Reading an antibody interface on ribosomal protein bS6

A methionine lies among isoleucines and tyrosines on the strands of small ribosomal subunit protein bS6 from Chloroflexota, in a nonpolar patch bordered by charged residues. This protein is our target, and the binder is an antibody Fv.

Target sequence: MRQYELILILQPDLDEETRSGVIERVNTMIIESGGEIIKTDIWGTRQLAYEIQDFREGFYIYMEVSLSPASSTDFSQNLRYIEPIIRYMLIKED

Starting design: VH: EVQLVQSGAEVKKPGESLKISCKGSGYTFADYYVGWVRQMPGKGLEWMGMILAEVALVYYSEKFKVQVTISADKSISTAYLQWSSLKASDTAMYYCARVKNVRVMALLYWGQGTLVTVSS VL: DIVMTQTPLSLSVTPGQPASISCRSSQSLVNDDGYNKLHWYLQKPGQSPQLLIYEGSNRASGVPDRFSGSGSGTDFTLKISRVEAEDVGVYYCMQSLEIPFTFGQGTKVEIK

A model of the two together, with the target as the first chain:
């Protein structure tokens, strides 16, 4: 098991129910892969330094998670299927 | 080995534009904040701002927000610091530095610095 | 902005003797998780700064164990147990609790 930092960018202007649903789905994916959620920090809507999928803003969520290195690749690939997520970053903690 | 290599020294006149660079190697460049730090001649260190390229996140010190633009090009692992119109008071050494990680925002790896001299 | 105040601003030390540098912040540097967001750097003459201590007390990789950091909240101390010639330079504290990150004024350490 390794610690990772995860940053998610969601489409701006999602209603709160949709955002909460995305977060819950990500949490479930982590737990079902045998991982653990250590911390979740909502950073909120911010201007993007460059456009992503024609959006100029994004809703940022920061997480600290525990995953096996073997699971981290599948987890990252599965994030691509969650439409409201326009970008993500998963980094192994030094 | 992690390295940050900055562009060479610049001698400019007031009113000219300038873009200096910081190229990272030995790590996945876009996954870490790269910050910019100014050191005026004989003075201490001043944090200017930082960028996390993968997720398009940029922060500025309000002191520098309208004076410079911080950007990055992920495809060549390079961060930039840019002025549209230099002033003599911009004469300084400029360092780029990579943070340890988002949780610990200590400036772990430093570039060699770029000396910018702005004089008439 | 969080103001960082270092004392002393200059320190002259006999080789092999200890040195101590103080850093005070205008507000607590403890984050929500209980970490002190205070870091120490050394800039040797003619060189880029280098990280010595992060989060109050953790030595960065490759930093000799004669360097130690202590303190919490608003008062932090960097100690060098036995100053060597290679330790000459300007020491800075920096807070990373809030944007903008801010440095202390620096403490110049010299060998006498």
């Amino acid at each position: 098991m390794r610690q990772y930092e995860l940053i998610l960018i969601l489409q701006p202007d999602l209603d709160e129910e949709t955002r909460s649903g995305v977060i819950e789905r990500v949490n479930t994916m982590i737990i079902e892969s045998g991982g653990e959620i250590i911390k979740t920090d909502i950073w909120g809507t911010r201007q993007l330094a460059y456009e992503i999928q024609d959006f100029r803003e994004g809703f940022y969520i920061y997480m600290e998670v525990s995953l096996s290195p073997a699971s981290s690749t599948d987890f990252s690939q599965n994030l691509r299927y969650i439409e409201p997520i326009i970008r993500y970053m998963l980094i192994k903690e030094d | 080995e992690v390295q940050l290599v900055q562009s060479g020294a610049e001698v400019k006149k007031p009113g000219e534009s300038l873009k200096i660079s910081c190229k990272g190697s030995g790590y996945t460049f876009a996954d870490y904040y790269v910050g910019w730090v100014r050191q005026m001649p004989g003075k201490g260190l001043e944090w200017m701002g930082m960028i996390l390229a993968e997720v398009a996140l940029v922060y500025y010190s309000e002191k520098f927000k309208v004076q410079v633009t911080i950007s990055a090009d992920k495809s060549i692992s390079t961060a930039y610091l840019q002025w549209s119109s230099l002033k003599a008071s911009d004469t300084a050494m400029y360092y780029c530095a990579r943070v340890k990680n988002v949780r610990v925002m200590a400036l772990l790896y430093w570039g060699q610095g770029t000396l910018v001299t702005v004089s008439s | 902005d969080i103001v960082m105040t270092q004392t002393p601003l200059s320190l002259s030390v006999t080789p092999g003797q200890p040195a101590s540098i103080s850093c005070r912040s205008s507000q607590s540097l403890v984050n929500d998780d209980g970490y002190n967001k205070l870091h120490w750097y050394l800039q040797k003459p003619g060189q880029s700064p280098q990280l010595l201590i992060y989060e109050g007390s953790n030595r960065a990789s490759g930093v000799p164990d004669r360097f130690s950091g202590s303190g919490s909240g608003t008062d932090f101390t960097l100690k060098i147990s036995r100053v060597e010639a290679e330790d000459v330079g300007v020491y800075y504290c920096m807070q990373s609790l809030e944007i903008p990150f801010t440095f202390g004024q620096g403490t110049k350490v010299e060998i006498k």

All structures and outcomes here come from a computational model, so they are plausible predictions that no measurement has checked. Numbering runs sequentially along each chain. Binder residues are marked heavy or light; all others belong to the target.

At the start, CDR-H2 supplies most contacts: heavy Val55 rests against Ile7, Ile9 and that methionine, Met89, while heavy Ala56 lies along the target's Leu48–Tyr50 loop. Each variant is compared with the reference, the best design so far.

What happens with aspartate in place of heavy Glu54 and leucine in place of heavy Asn101?

Prediction: Computed binding goes down. In CDR-H2, aspartate keeps the backbone hydrogen bonds with Tyr50 and Arg87 and the Met89 contact. In CDR-H3, leucine loses only a faint touch on Asp94. These contacts do not readily explain the decline.

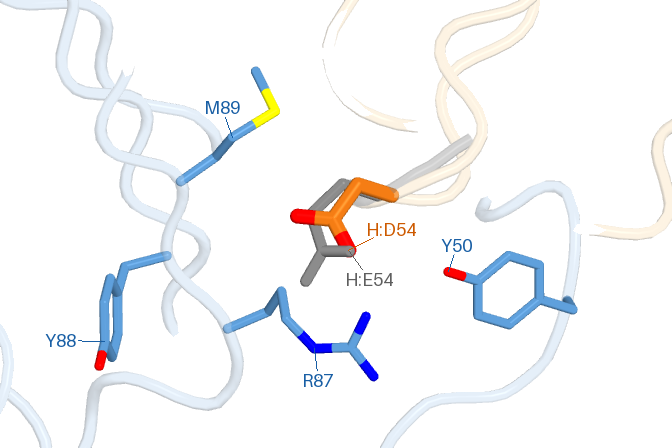
Aspartate in place of heavy Glu54 near Tyr50, Arg87 and Met89, with the old side chain gray, the new one orange and target residues blue. These views use one predicted model apiece and draw its polar contacts as dashes; the text counts only contacts that most of the models share.

What about valine in place of heavy Asp31, with threonine in place of heavy Asn101?

Prediction: The modelled interface improves, and this becomes the reference. In CDR-H1, valine reaches Ile91 as well as Met89, while threonine makes no lasting contact. A nonpolar side chain plausibly suits that surface better than a carboxylate, though neither mutation is tested alone.

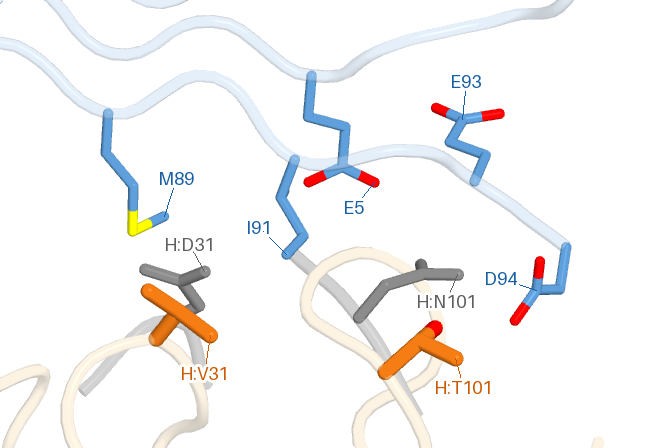
Valine in place of heavy Asp31 and threonine in place of heavy Asn101, with Met89, Ile91 and Asp94.

How does valine in place of heavy Ala56 fare?

Prediction: It is far less likely to bind, by the model. Alanine nestles against Leu48, Ala49 and Tyr50, its backbone hydrogen-bonded to that of Ala49. With valine, no reliable binding arrangement emerges, suggesting too little room for a branched side chain.

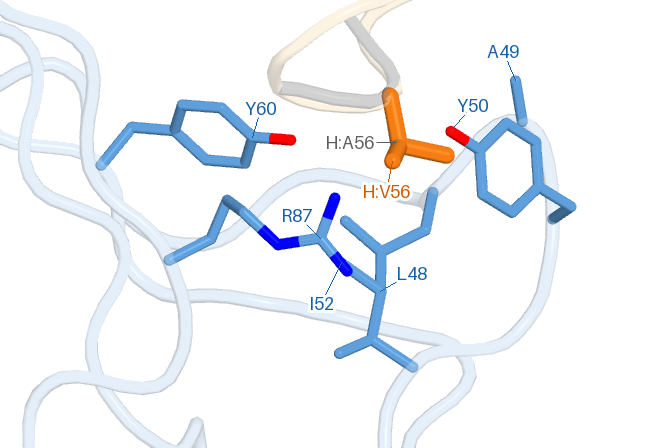
Valine in place of heavy Ala56, beside Leu48, Ala49 and Tyr50.

What follows from isoleucine in place of heavy Leu57 and lysine in place of heavy Arg103?

Prediction: The modelled interface deteriorates. In CDR-H3, lysine forms salt bridges with Glu64 and Glu93, where arginine only grazed the target. However, isoleucine keeps Tyr60 but loses Trp43, heavy Val102 leaves Ile91, and light Asp33 comes near the similarly charged Glu64. Those costs may outweigh the new bridges.

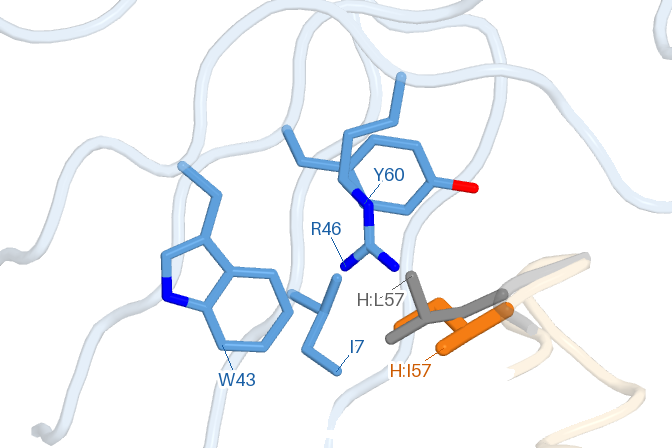
Isoleucine in place of heavy Leu57, near Trp43 and Tyr60.

What does methionine in place of heavy Ala56 do?

Prediction: Computed binding drops sharply. Alanine's fit against the target loop gives way to a complex the model cannot place with confidence. Methionine is flexible and unbranched, so size may be the problem it shares with valine.

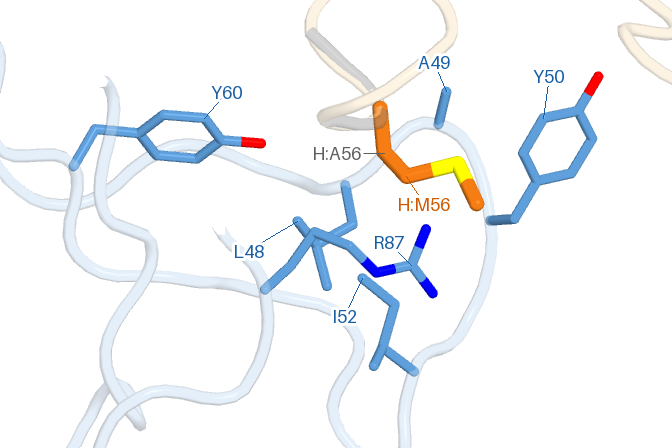
Methionine in place of heavy Ala56, beside Leu48, Ala49 and Tyr50.

How about tyrosine in place of heavy Leu52 and glutamine in place of heavy Arg103?

Prediction: By the model, binding becomes much less likely. Leucine lay against Met89 and arginine brushed Glu5 and Glu93, but the variant has no dependable structure to compare. Crowding by the ring or loss of the positive charge could be responsible.

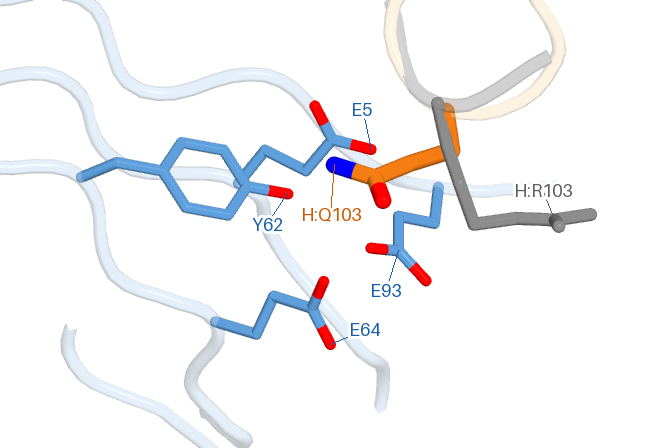
Glutamine in place of heavy Arg103, laid onto the reference pose near Glu5, Glu64 and Glu93.

What comes of arginine in place of heavy Tyr59?

Prediction: Computed binding falls. This CDR-H2 tyrosine lightly touched Trp43 and Arg46. The new arginine lies against Arg46, and the two positive charges probably repel.

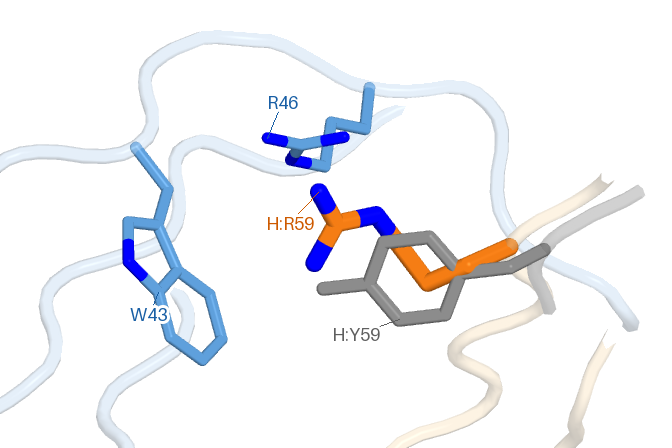
Arginine in place of heavy Tyr59, with Trp43 and Arg46.

What happens with asparagine in place of heavy Thr101 and isoleucine in place of heavy Val102?

Prediction: Computed binding goes up, and both mutations enter the reference. Valine touched Glu5 and Ile91; isoleucine meets Glu5, Ile7, Trp43 and Tyr62 and adds a backbone hydrogen bond with Glu5. Heavy Tyr32 now contacts Ile91, and heavy Arg103 forms a salt bridge with Glu93. Asparagine only skims the target, so fuller nonpolar packing is a likely explanation, although the pair cannot be separated.

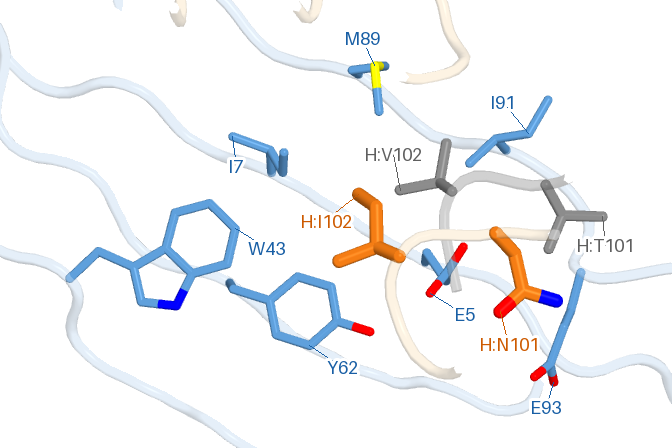
Isoleucine in place of heavy Val102 and asparagine in place of heavy Thr101, with Glu5, Ile7, Trp43 and Tyr62.

Where do asparagine in place of heavy Val31 and aspartate in place of heavy Glu54 lead?

Prediction: The variant is less likely to bind, by the model. Both positions keep their partners, and heavy Lys74 in the framework even gains a hydrogen bond to Tyr50, so the contacts leave the result unexplained. Both variants carrying this aspartate have lost ground, each alongside another mutation.

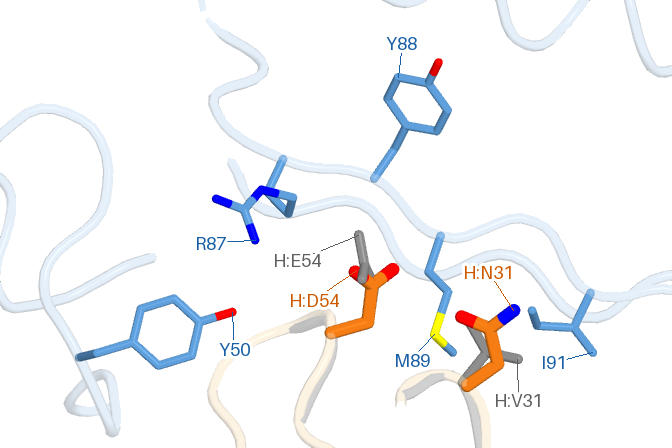
Aspartate in place of heavy Glu54 and asparagine in place of heavy Val31, with Tyr50, Arg87, Met89 and Ile91.

What about isoleucine in place of heavy Leu52 and valine in place of heavy Asn101?

Prediction: Computed binding holds about level, and the reference stays. Isoleucine meets Met89 as leucine did, and valine grazes Glu5 and Glu93 as asparagine did. A conservative swap paired with a peripheral one appears tolerable.

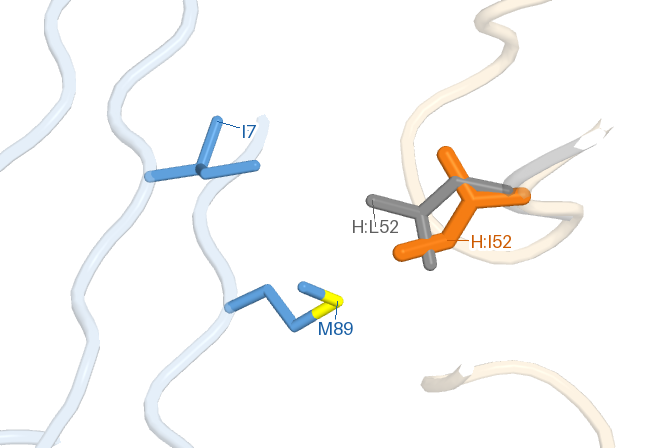
Isoleucine in place of heavy Leu52, near Ile7 and Met89.

How do valine in place of heavy Leu57 and lysine in place of heavy Val58 fare?

Prediction: The modelled interface deteriorates badly. Lysine preserves the Ala49 contact, but the valine at heavy position 57 holds only Tyr60, losing Trp43 as isoleucine did. Heavy Tyr32 and heavy Val55 also lose some packing. Leucine branches farther from the backbone, which may let it span both rings, though lysine could share the blame.

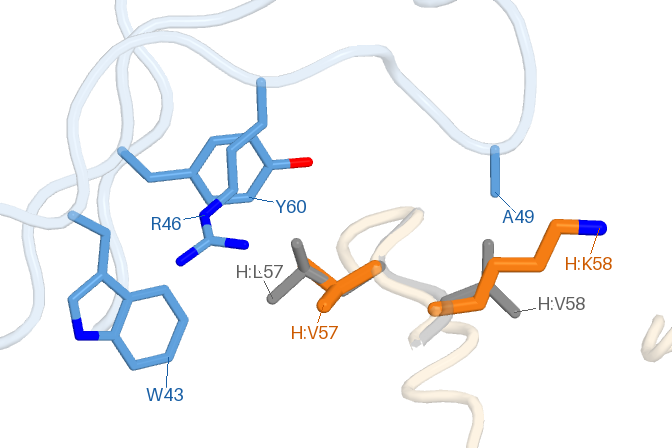
Valine in place of heavy Leu57 and lysine in place of heavy Val58, with Trp43, Ala49 and Tyr60.

What is the effect of serine in place of heavy Val104 and serine in place of light Asp32?

Prediction: Computed binding goes far down. Neither position, in CDR-H3 and CDR-L1 respectively, steadily touches the target before or after. Contacts offer no explanation; a change in loop shape is one possibility.

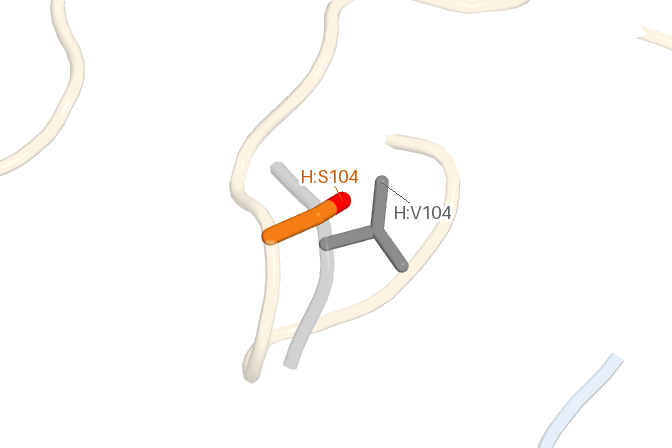
Serine in place of heavy Val104, with no target residue close enough to draw.

What follows from leucine in place of heavy Val55 and phenylalanine in place of heavy Ala56?

Prediction: The model finds this variant far less likely to bind. Leucine keeps Ile7, Ile9 and Met89 but stops packing against Tyr60. Phenylalanine reaches Ile52 and Arg87, while heavy Ala53 and heavy Glu54 both lose their backbone hydrogen bonds with Tyr50. Added bulk seems to unseat CDR-H2, consistent with the other enlargements of heavy Ala56.

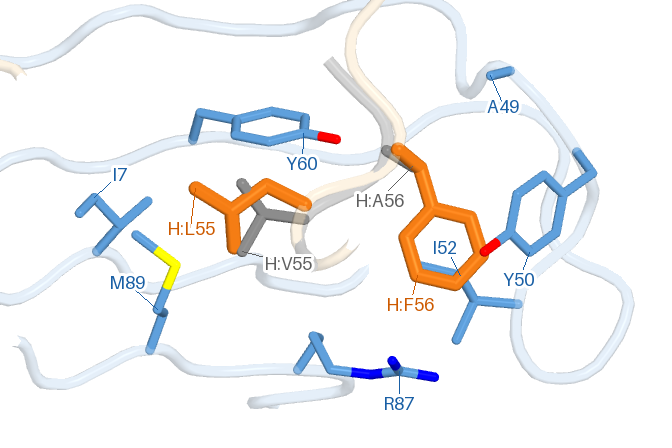
Phenylalanine in place of heavy Ala56 and leucine in place of heavy Val55, with Tyr50, Ile52, Arg87 and Met89.

What happens with lysine in place of heavy Ile102 and tyrosine in place of light Asp33?

Prediction: Computed binding falls steeply. Lysine gains a salt bridge with Glu5 but gives up Ile7, Trp43 and Tyr62. In CDR-L1, tyrosine loses aspartate's salt bridge with Lys39 and merely brushes Glu64. The new charge pair apparently cannot repay these losses.

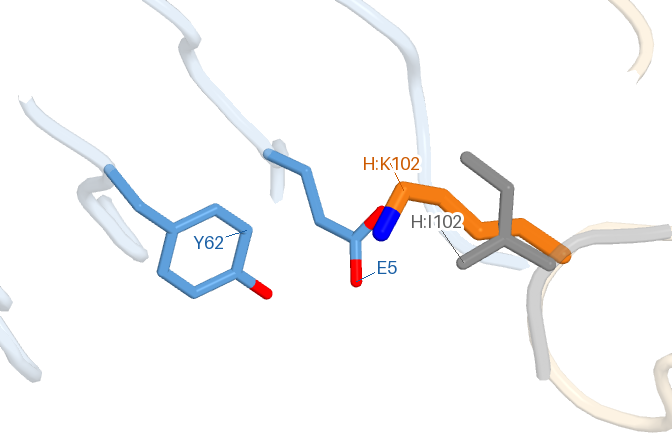
Lysine in place of heavy Ile102 near Glu5 and Tyr62, with the old binder laid onto the new pose.

What does tryptophan in place of heavy Val31 do?

Prediction: The modelled interface worsens greatly. Tryptophan keeps Met89 and Ile91 and adds Leu90, and new salt bridges form elsewhere. Yet heavy Val55 loses Ile7 and its backbone hydrogen bond with Tyr60, suggesting that the large ring shifts the central contacts.

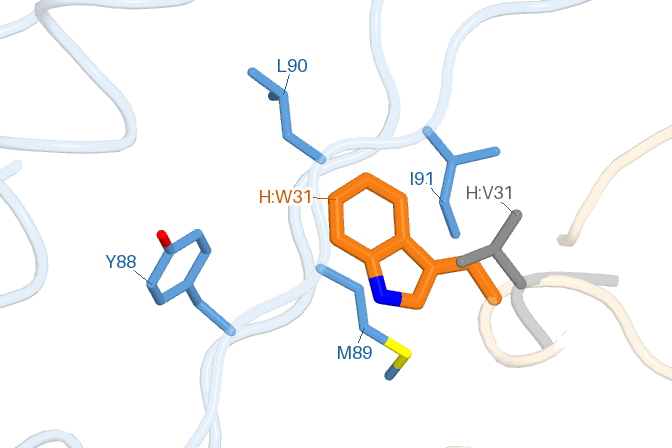
Tryptophan in place of heavy Val31, beside Met89, Leu90 and Ile91.

How does glutamate in place of heavy Ala53 fare?

Prediction: Computed binding rises, making this the reference. Glutamate keeps alanine's backbone hydrogen bond with Tyr50 and adds no contact of its own. Heavy Tyr59 gains a hydrogen bond to Arg46, but that bond also appears in poorer variants, so the cause remains unclear.

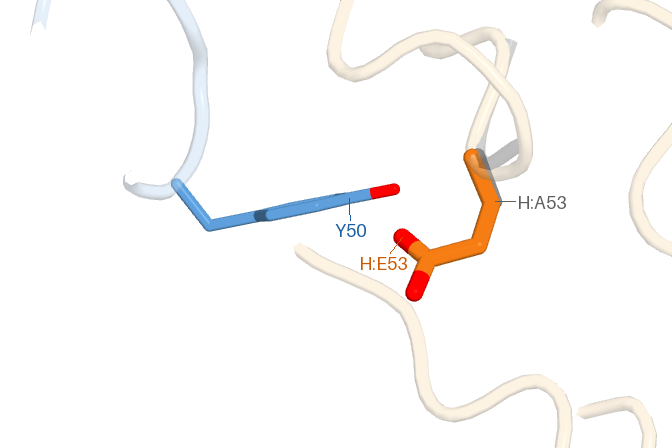
Glutamate in place of heavy Ala53, beside Tyr50.

This last reference is the best design overall. It differs from the start by heavy Val31, heavy Glu53 and heavy Ile102, since heavy position 101 has returned to asparagine. Its computed binding is far higher, and its interface is predicted with confidence.

Final design: VH: EVQLVQSGAEVKKPGESLKISCKGSGYTFAVYYVGWVRQMPGKGLEWMGMILEEVALVYYSEKFKVQVTISADKSISTAYLQWSSLKASDTAMYYCARVKNIRVMALLYWGQGTLVTVSS VL: DIVMTQTPLSLSVTPGQPASISCRSSQSLVNDDGYNKLHWYLQKPGQSPQLLIYEGSNRASGVPDRFSGSGSGTDFTLKISRVEAEDVGVYYCMQSLEIPFTFGQGTKVEIK

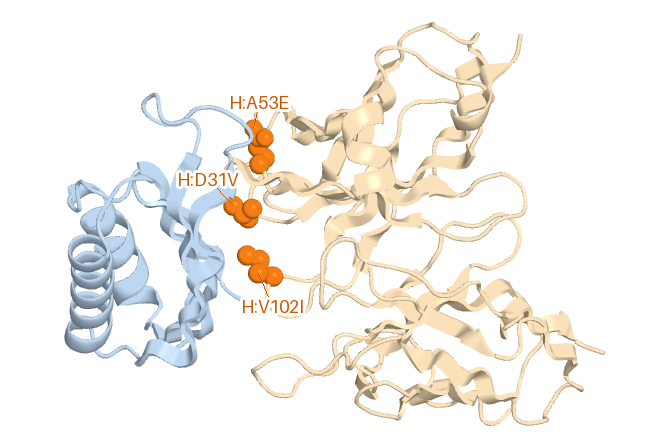
The whole final complex, with the target pale blue, the binder pale orange and side chains that differ from the start as orange spheres.

For this target, the predictions favor modest nonpolar side chains over the strands: heavy Val31 on Met89 and Ile91, leucine or isoleucine at heavy position 52, heavy Val55 on Ile7 and Ile9, heavy Leu57 across Trp43 and Tyr60, and heavy Ile102 reaching Trp43 and Tyr62. Along the target loop, they favor a small alanine at heavy position 56 and glutamates at heavy positions 53 and 54, with backbone hydrogen bonds to Ala49 and Tyr50 intact. At the rim, the favored design pairs heavy Arg103 with Glu93, light Asp33 with Lys39, and heavy Tyr59 with Arg46.

The predictions disfavor extra bulk at heavy position 56, tryptophan at heavy position 31, a positive charge beside Arg46, and salt bridges gained at the expense of nonpolar packing.